# Reshaping a nanobody against FliT

The target is the flagellar biosynthesis protein FliT from Pectobacteriaceae.

Target sequence: MHVSQSMLNGYQSILNLSIDMLQLAQQADWEKLIELEQQYVNAINKLPVITEEQPHNATLSEQQQIQDYLQQILHNESEISRLLKVRMEELKTLIGTSSRQKSVNQAYHKFADDESMLPGDIS

Starting nanobody, numbered sequentially: EVQLVESGGGLVQPGRSLTLSCAASGFTVSDYYMGWYRQAPGKQRELVAAIYGGVTDYADSVKGRFTISRDNAKNSIYLQMNSLRPEDTALYYCAARETPFRILAYWGQGTQVTVSS

The two are predicted to dock like this:
């Protein structure tokens, strides 16, 4: 299997995960979104790296397919982030204090606590 | 314009220590998911350590031996590598992602670490 086919498979897997994550965000299933995020990060970490010194040997058709996957992935990432932000604001307004706020915060900031988002924090 | 510059790699004997540095420009490291990755010849790239906010994460193979840290004043991250083994031989990369869900990352050029008896 040459490098271009491994890249196509990698991007396709990431796209499929991003679609599932977007659906979970639309359904407000934040706990399952957190579980899937780890698979998403792992898939990104396995993606082959192409540098200027190791250019693509993919065909023009394969390069276009990778670009199409990437555009869809970027769109889904943006929509997931938007839905998380909107939901956090709605929960703050509706409930005041909320156990659901913790689940949404976890989905958005899986590797950080809430204080790391505040300007001026030392840690 | 974003730039990541790694340094501190080299040839060392097993059991010795090295400190890798990654200087960032164009963004604030404390706002980003920052990580060290490595790729040995013939192997896939693997996460070694990550820092985001106040939380760190480590690969099982380096836990207890490696420490990631952040110096906000120098806009840099570091990897302290103790008790180095031949299996740690790899090209080490610094990487930054704007959010945890971003496929796009900024990568440094890498710094070679070679552990040879």
């Amino acid at each position: 299997m040459h490098v271009s086919q491994s890249m196509l498979n990698g991007y396709q897997s990431i796209l499929n995960l991003s679609i599932d994550m977007l659906q979970l965000a639309q359904q407000a299933d934040w706990e399952k979104l957190i579980e899937l995020e780890q698979q998403y990060v792992n898939a990104i970490n396995k993606l082959p790296v192409i540098t200027e010194e190791q250019p693509h040997n993919a065909t023009l058709s394969e390069q276009q397919q990778i670009q199409d996957y990437l555009q869809q992935i970027l769109h889904n990432e943006s929509e997931i982030s938007r839905l998380l932000k909107v939901r956090m604001e709605e929960l703050k307004t509706l409930i005041g204090t909320s156990s659901r706020q913790k689940s949404v915060n976890q989905a958005y900031h899986k590797f950080a606590d809430d204080e790391s988002m505040l300007p001026g924090d030392i840690s | 314009e974003v730039q990541l510059v790694e340094s501190g790699g080299g040839l060392v004997q097993p059991g010795r220590s090295l400190t890798l540095s990654c200087a960032a420009s164009g963004f604030t490291v404390s706002d980003y998911y920052m990580g060290w990755y490595r790729q040995a010849p013939g192997k896939q790239r693997e996460l070694v350590a990550a820092i985001y906010g106040g939380v760190t994460d480590y690969a099982d193979s380096v836990k207890g031996r490696f420490t990631i840290s952040r110096d906000n004043a120098k806009n840099s991250i570091y990897l302290q590598m103790n008790s180095l083994r031949p299996e740690d031989t790899a090209l080490y990369y610094c990487a930054a992602r704007e959010t945890p869900f971003r496929i796009l990352a900024y990568w440094g050029q890498g710094t070679q670490v070679t552990v040879s008896s």

Every structure and every effect on binding described here is computed rather than measured.

## CDR3 and its neighbouring loops

What does Y33L+I103L do to the interaction with the target?

It is predicted to loosen it relative to the parent, the best design so far, here the starting nanobody. Binder Y33, in CDR1, has no lasting contact. I103, in CDR3, nestles against target Y11, I14, I44, L47, L70, I73 and E77, and its backbone hydrogen-bonds to E77. The variant cannot be placed reliably. This largely hydrophobic patch may prefer isoleucine's branching, but neither replacement is tested alone.

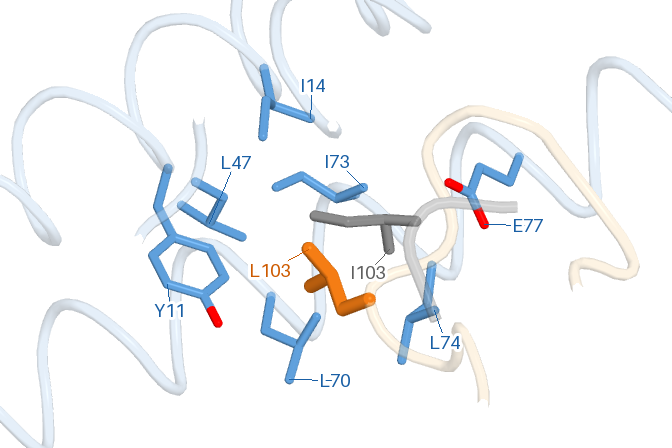
I103L laid onto the parent's pose, with the old side chain gray, the new one orange, and target residues including Y11, I14 and L70 blue. Here and below, any dashes link polar atoms that lie close in one sampled model; only those that persist from model to model count as bonds in the text.

Does Y33R+P100E reduce binding?

No, predicted binding holds, and the parent is kept. Binder R33 grazes target V41 and N45. In CDR3, P100 only brushes target E37 and V41, whereas E100 rests against V41 but brings its negative charge near E37. The pose shifts, and framework Y37 stops packing against target N45. Gains and costs may cancel.

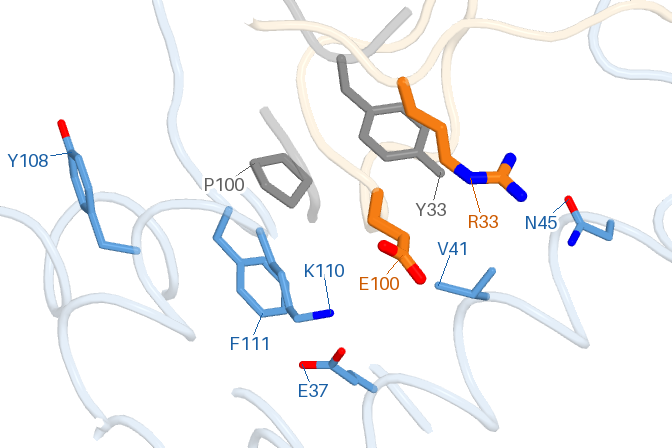
P100E and Y33R with target E37, V41 and N45.

Is Y52K+D57L+R97Y a better binder, a worse one, or equivalent?

A worse one, by prediction. In the parent's CDR2, Y52 lies against target F111 and A112 while D57 has no stable partner; CDR3's R97 skims target I44 and N45. No dependable pose emerges for the variant, so lost aromatic packing cannot be separated from the three changes in charge.

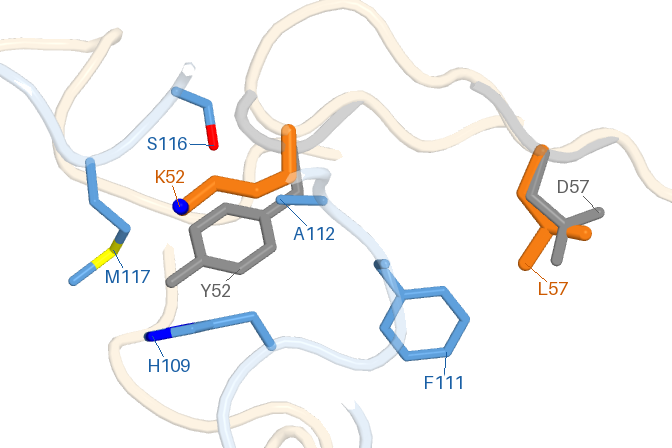
Y52K and D57L laid onto the parent's pose, with target F111, A112 and S116.

How does Y33T+F101I+L104V affect the interaction?

The modelled interaction loosens. Binder Y33 has no regular contact to lose, but in CDR3, F101 leans on target M21 and E37, and L104 on target L74. Smaller side chains might fall short of these surfaces, though the variant's placement is too uncertain to tell.

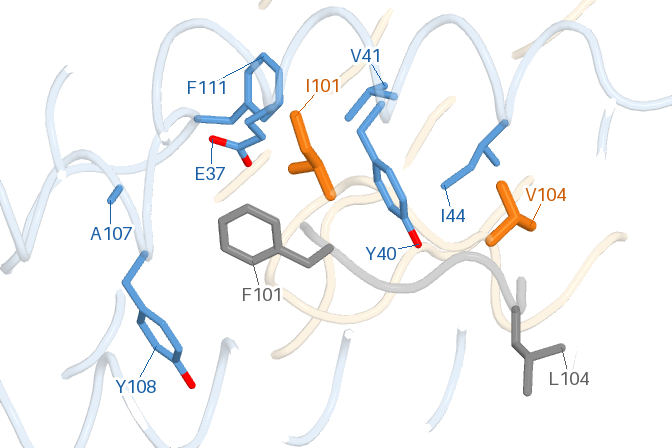
F101I and L104V laid onto the parent's pose, with target E37, Y40 and F111.

Does Y33F+Y52F+G53L weaken binding?

Yes, predicted binding falls, and the pose becomes uncertain. Both binder tyrosines lose their hydroxyls, although only Y52 has steady partners, target F111 and A112. CDR2's G53 just reaches A112, and leucine there could crowd the target or restrict the loop.

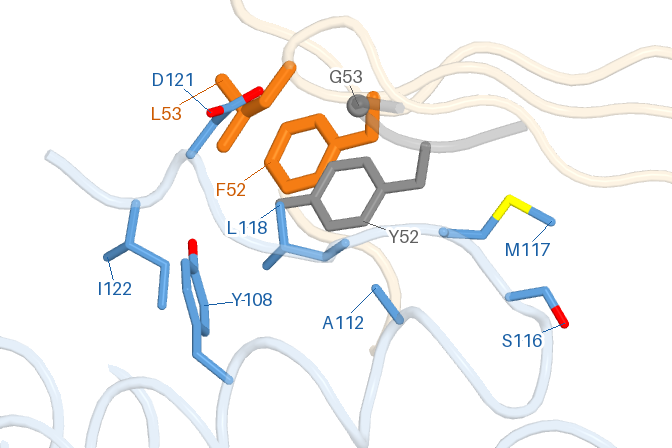
Y52F and G53L with target Y108, A112 and M117.

How does P100Q+I103L rate: better, worse, or equivalent?

Worse in the prediction, with no trustworthy pose. The binder gives up a rigid proline at the edge of target E37 and V41, and again puts leucine where I103 fits the hydrophobic patch. Two losses with I103L cast suspicion on it without isolating it.

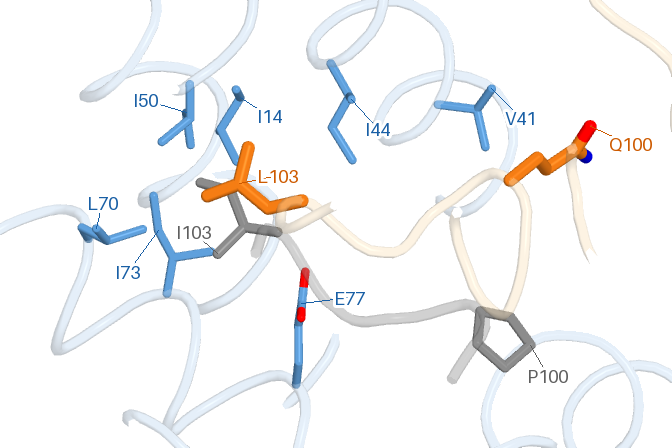
I103L and P100Q with target I14, V41, I44 and I73.

What happens to the interaction with V55L+P100R+I103F?

It is expected to loosen. All three binder side chains grow: CDR2's V55 against target A112, P100 beside target E37 and V41, and I103 in the hydrophobic patch. Phenylalanine may be too bulky there, and without a reliable pose nothing shows R100 pairing with target E37.

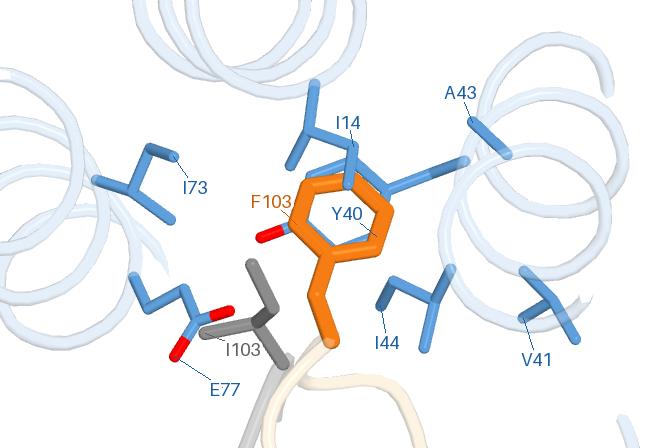
I103F laid onto the parent's pose, with target I14, Y40, I44 and I73.

Does Y52K+I103T reduce binding?

Yes, computed binding drops, and the binder finds no convincing position. Lysine removes the ring that meets target F111 and A112, while threonine offers the hydrophobic patch a hydroxyl and less carbon. Either could cost nonpolar packing.

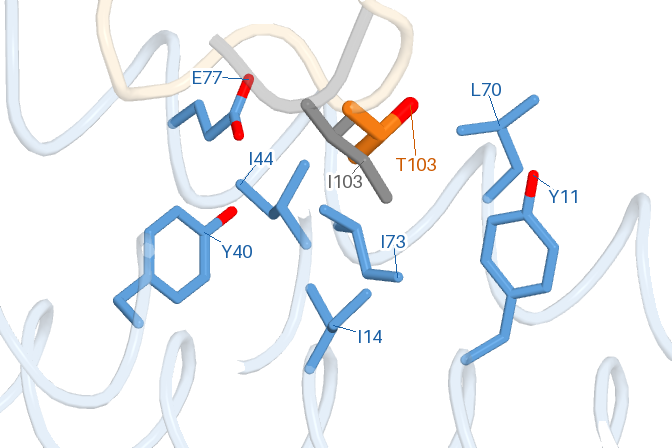
I103T with target Y11, I14, I44 and L70.

Is R102N+I103V better, worse, or equivalent?

Worse, as modelled, and its placement is unresolved. In CDR3, R102 lightly touches target I44 and E77, and asparagine removes its charge near that glutamate. Valine keeps I103's branching but brings one carbon fewer to the patch. Either loss could matter, and the starting nanobody remains the parent.

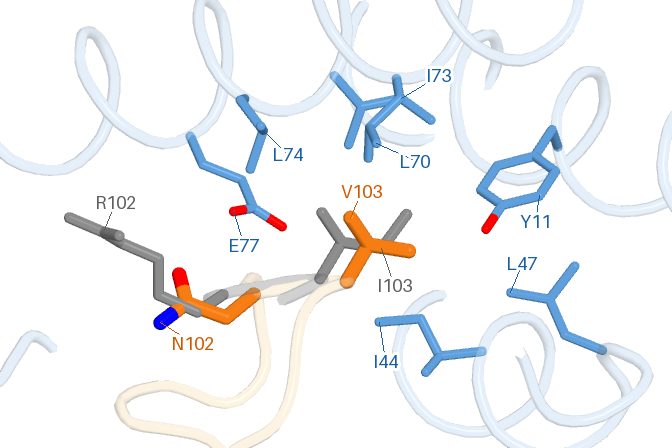
I103V and R102N with target Y11, I44, I73 and E77.

## Around target E37 and K110 to D113

What does Y52S+F101N do to the interaction?

It tightens the predicted interaction, and this variant becomes the parent. Binder S52 gives up the tyrosine's contacts with target F111 and A112. In a shifted pose, N101 trades phenylalanine's packing against target M21 and E37 for hydrogen bonds to E37 and the K110 backbone, plus packing against E37, Y40 and F111. A small amide plausibly suits these polar partners better than a ring does, although Y52S may also contribute.

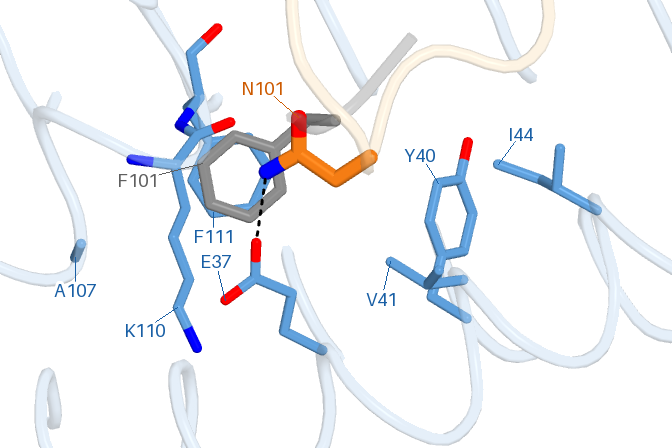
F101N with target E37, Y40, K110 and F111.

Does D31N+T99A reduce binding?

No, it increases predicted binding, and both replacements carry forward. CDR1's D31 grazes target D113, whereas N31 has no lasting contact. CDR3's T99 hydrogen-bonds to the target K110 backbone and presses against K110, F111 and A112; A99 merely skims H109, K110 and A112. Binder N101 also loses its packing against target Y40. These lost contacts do not explain the gain, though removing a negative charge near D113 might help.

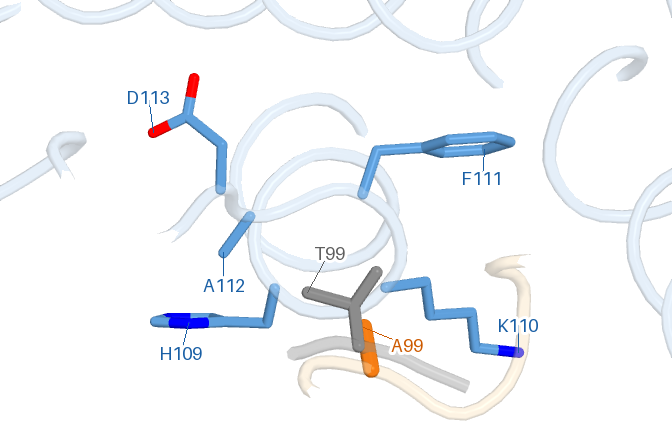
T99A with target H109, K110, F111 and A112.

Does R97H+N101T make a better, worse, or equivalent binder?

A far worse one, by prediction, with no reliable pose. Binder R97 only brushes target I44 and N45, but N101 sits against target E37, K110 and F111 and hydrogen-bonds to the K110 backbone. Threonine is polar too, yet may lack the reach for that bond; R97H could share the blame.

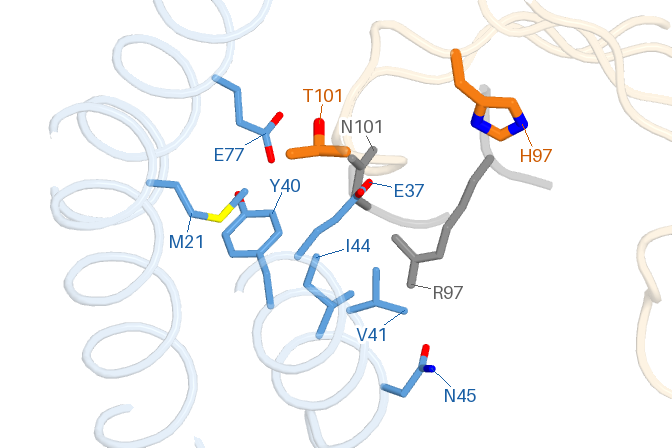
N101T and R97H with target E37, Y40, I44 and N45.

How does N31L+N101Q change the interaction?

It loosens the modelled interaction. Binder position 31 makes no steady contact either way. Q101 loses asparagine's contacts with target E37, K110 and F111 and only grazes E77, while binder I103 loses target L47. Glutamine keeps the amide but adds a methylene, suggesting that length matters as well as polarity.

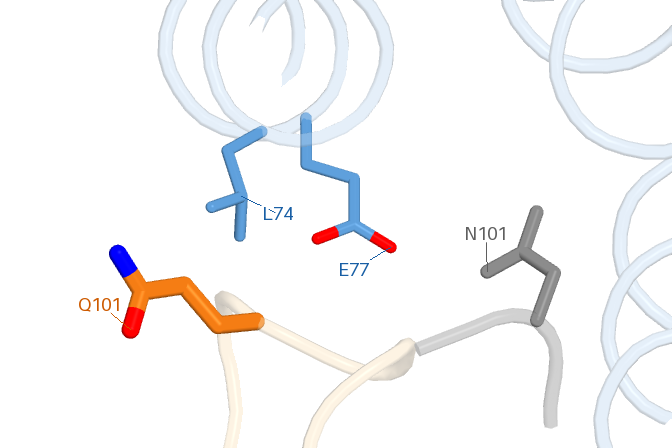
N101Q with target L74 and E77, the parent laid onto the new pose.

## CDR3 between target E37, S81 and D113

Does V55S+E98Q+R102K weaken binding?

No, computed binding strengthens, giving a new parent with a shifted pose. Binder position 55 now has no regular contact with either side chain. In CDR3, E98 scarcely reaches target D113, whereas Q98 packs against it, perhaps because a neutral amide escapes charge repulsion. R102 rests on target E77 and hydrogen-bonds to the F111 backbone; K102 instead hydrogen-bonds to target S81. No single replacement can be credited.

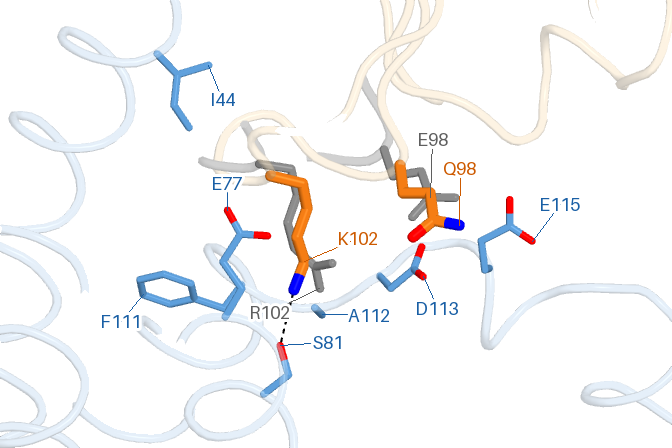
R102K and E98Q with target E77, S81, F111 and D113.

Is Q98K+N101I better, worse, or equivalent?

Far worse in the prediction. Lysine might seem a good partner for target D113, which binder Q98 touches, but no credible pose supports that pairing. Isoleucine cannot make a side-chain hydrogen bond, so losing N101's link to the target K110 backbone is a plausible cause.

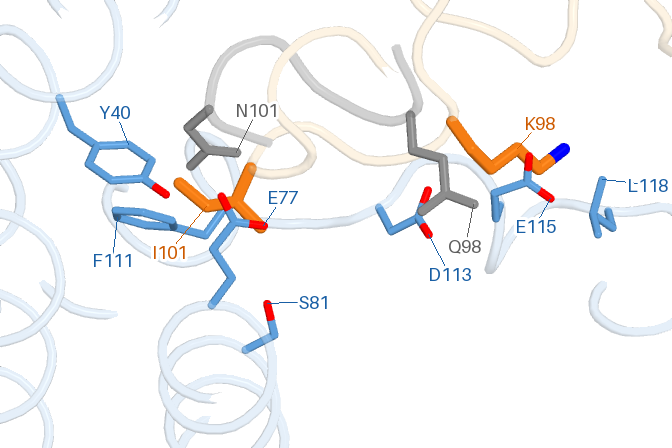
N101I and Q98K laid onto the parent's pose, with target Y40, F111 and D113.

What does N101K+K102W do to the interaction?

It is predicted to loosen it greatly. Binder K101 leaves target E37, K110 and F111 and only brushes E77 and D114. W102 loses the bond to target S81 but lies against M21, E37, Y40 and V41, its backbone hydrogen-bonding to E77.

As the pose shifts, binder Y33 gains a hydrogen bond to target E37 and packing against V41, and binder L47 meets target N45. However, binder Y37, Y93 and I103 lose their packing against target N45, V49 and Y11, respectively. The new contacts apparently cannot repay what is lost.

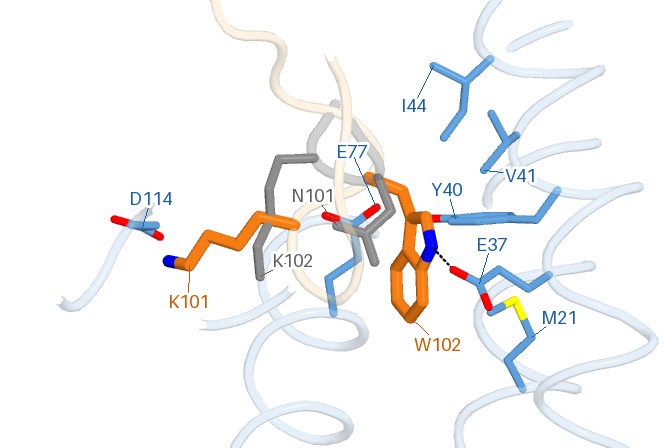
K102W and N101K with target M21, E37, Y40 and E77.

Does Q98R+N101F+L104W reduce binding?

Yes, predicted binding declines, and the binder adopts a different pose. R98 leaves target D113 to pack against I44 and L47 and hydrogen-bond to the backbones of I44, L47 and P48. Binder F101 takes the hydrophobic patch that I103 occupies in the parent. W104 moves from target L74 to K110, F111 and A112, with a backbone-to-backbone bond to K110. The patch can evidently host a ring, but this arrangement seems less favorable overall.

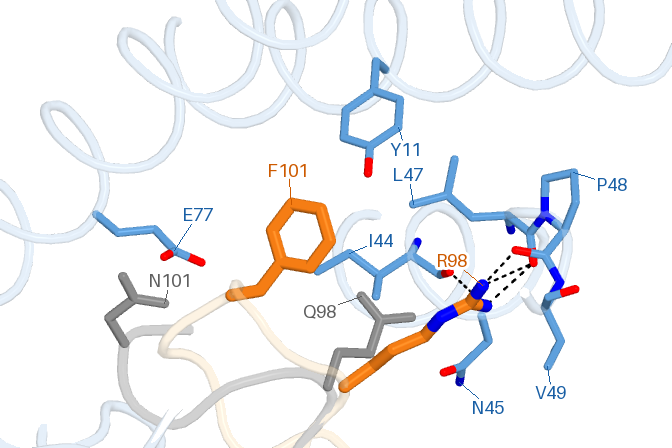
N101F and Q98R with target Y11, I44, L47 and P48, the parent laid onto the new pose.

How does A99E+N101L rate: better, worse, or equivalent?

Far worse, as modelled, with no settled pose. Binder A99 has no persistent contact, and glutamate adds charge to a loop that meets acidic target residues. Leucine resembles N101 in shape and might still touch target E37 and F111, but lacks an amide to bond with the K110 backbone. Both changes could hurt.

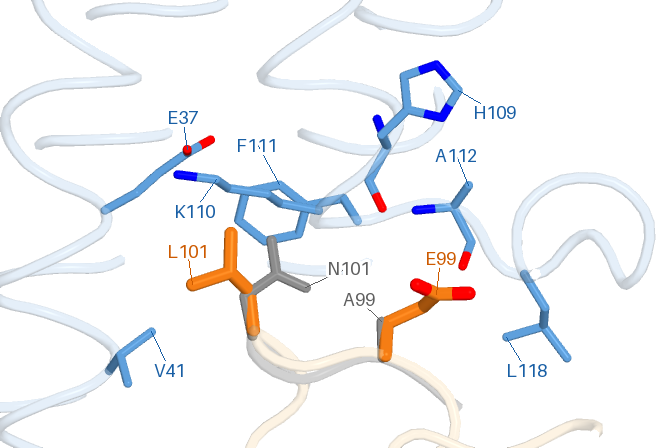
N101L and A99E with target E37, K110 and F111.

## The whole interface

The best design carries D31N+Y52S+V55S+E98Q+T99A+F101N+R102K. It is predicted to bind far better than the starting nanobody, and its interface is modelled with confidence.

Final sequence: EVQLVESGGGLVQPGRSLTLSCAASGFTVSNYYMGWYRQAPGKQRELVAAISGGSTDYADSVKGRFTISRDNAKNSIYLQMNSLRPEDTALYYCAARQAPNKILAYWGQGTQVTVSS

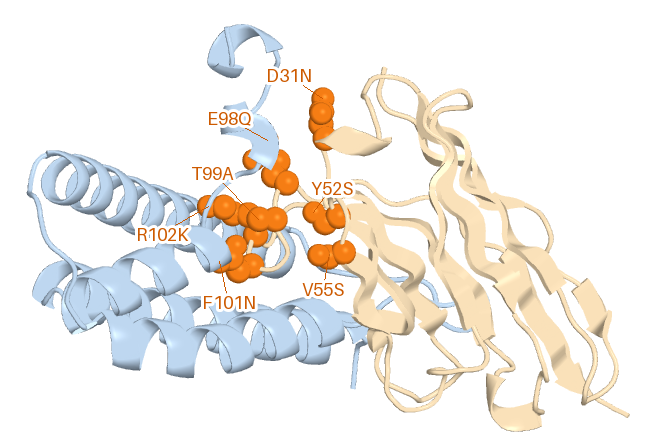
The final complex, with the target pale blue, the binder pale orange, and side chains that differ from the start as orange spheres.

The predictions favor a CDR3 that combines a hydrophobic anchor with well-placed polar groups. Binder I103 covers target Y11, I14, I44, L47, L70 and I73 and bonds through its backbone to E77, while L104 covers target L74. Asparagine suits binder position 101, touching target E37 and F111 and bonding to the K110 backbone. Neutral Q98 against target D113 and K102 bonded to target S81 complete the loop's contacts.

The framework supplies a second surface, untested by replacement. Binder Y37 hydrogen-bonds to target N45, Q39 to the V49 backbone, and R45 to the I44 and N45 backbones. Binder Q44, R45 and Y93 add packing across target K46, L47 and V49.

The predictions disfavor disturbing I103 or N101: every variant that replaces either fares worse, even with a close chemical relative, though always alongside other replacements. They also give no reason to add bulk for its own sake, since the improved variants all use side chains of similar or smaller size.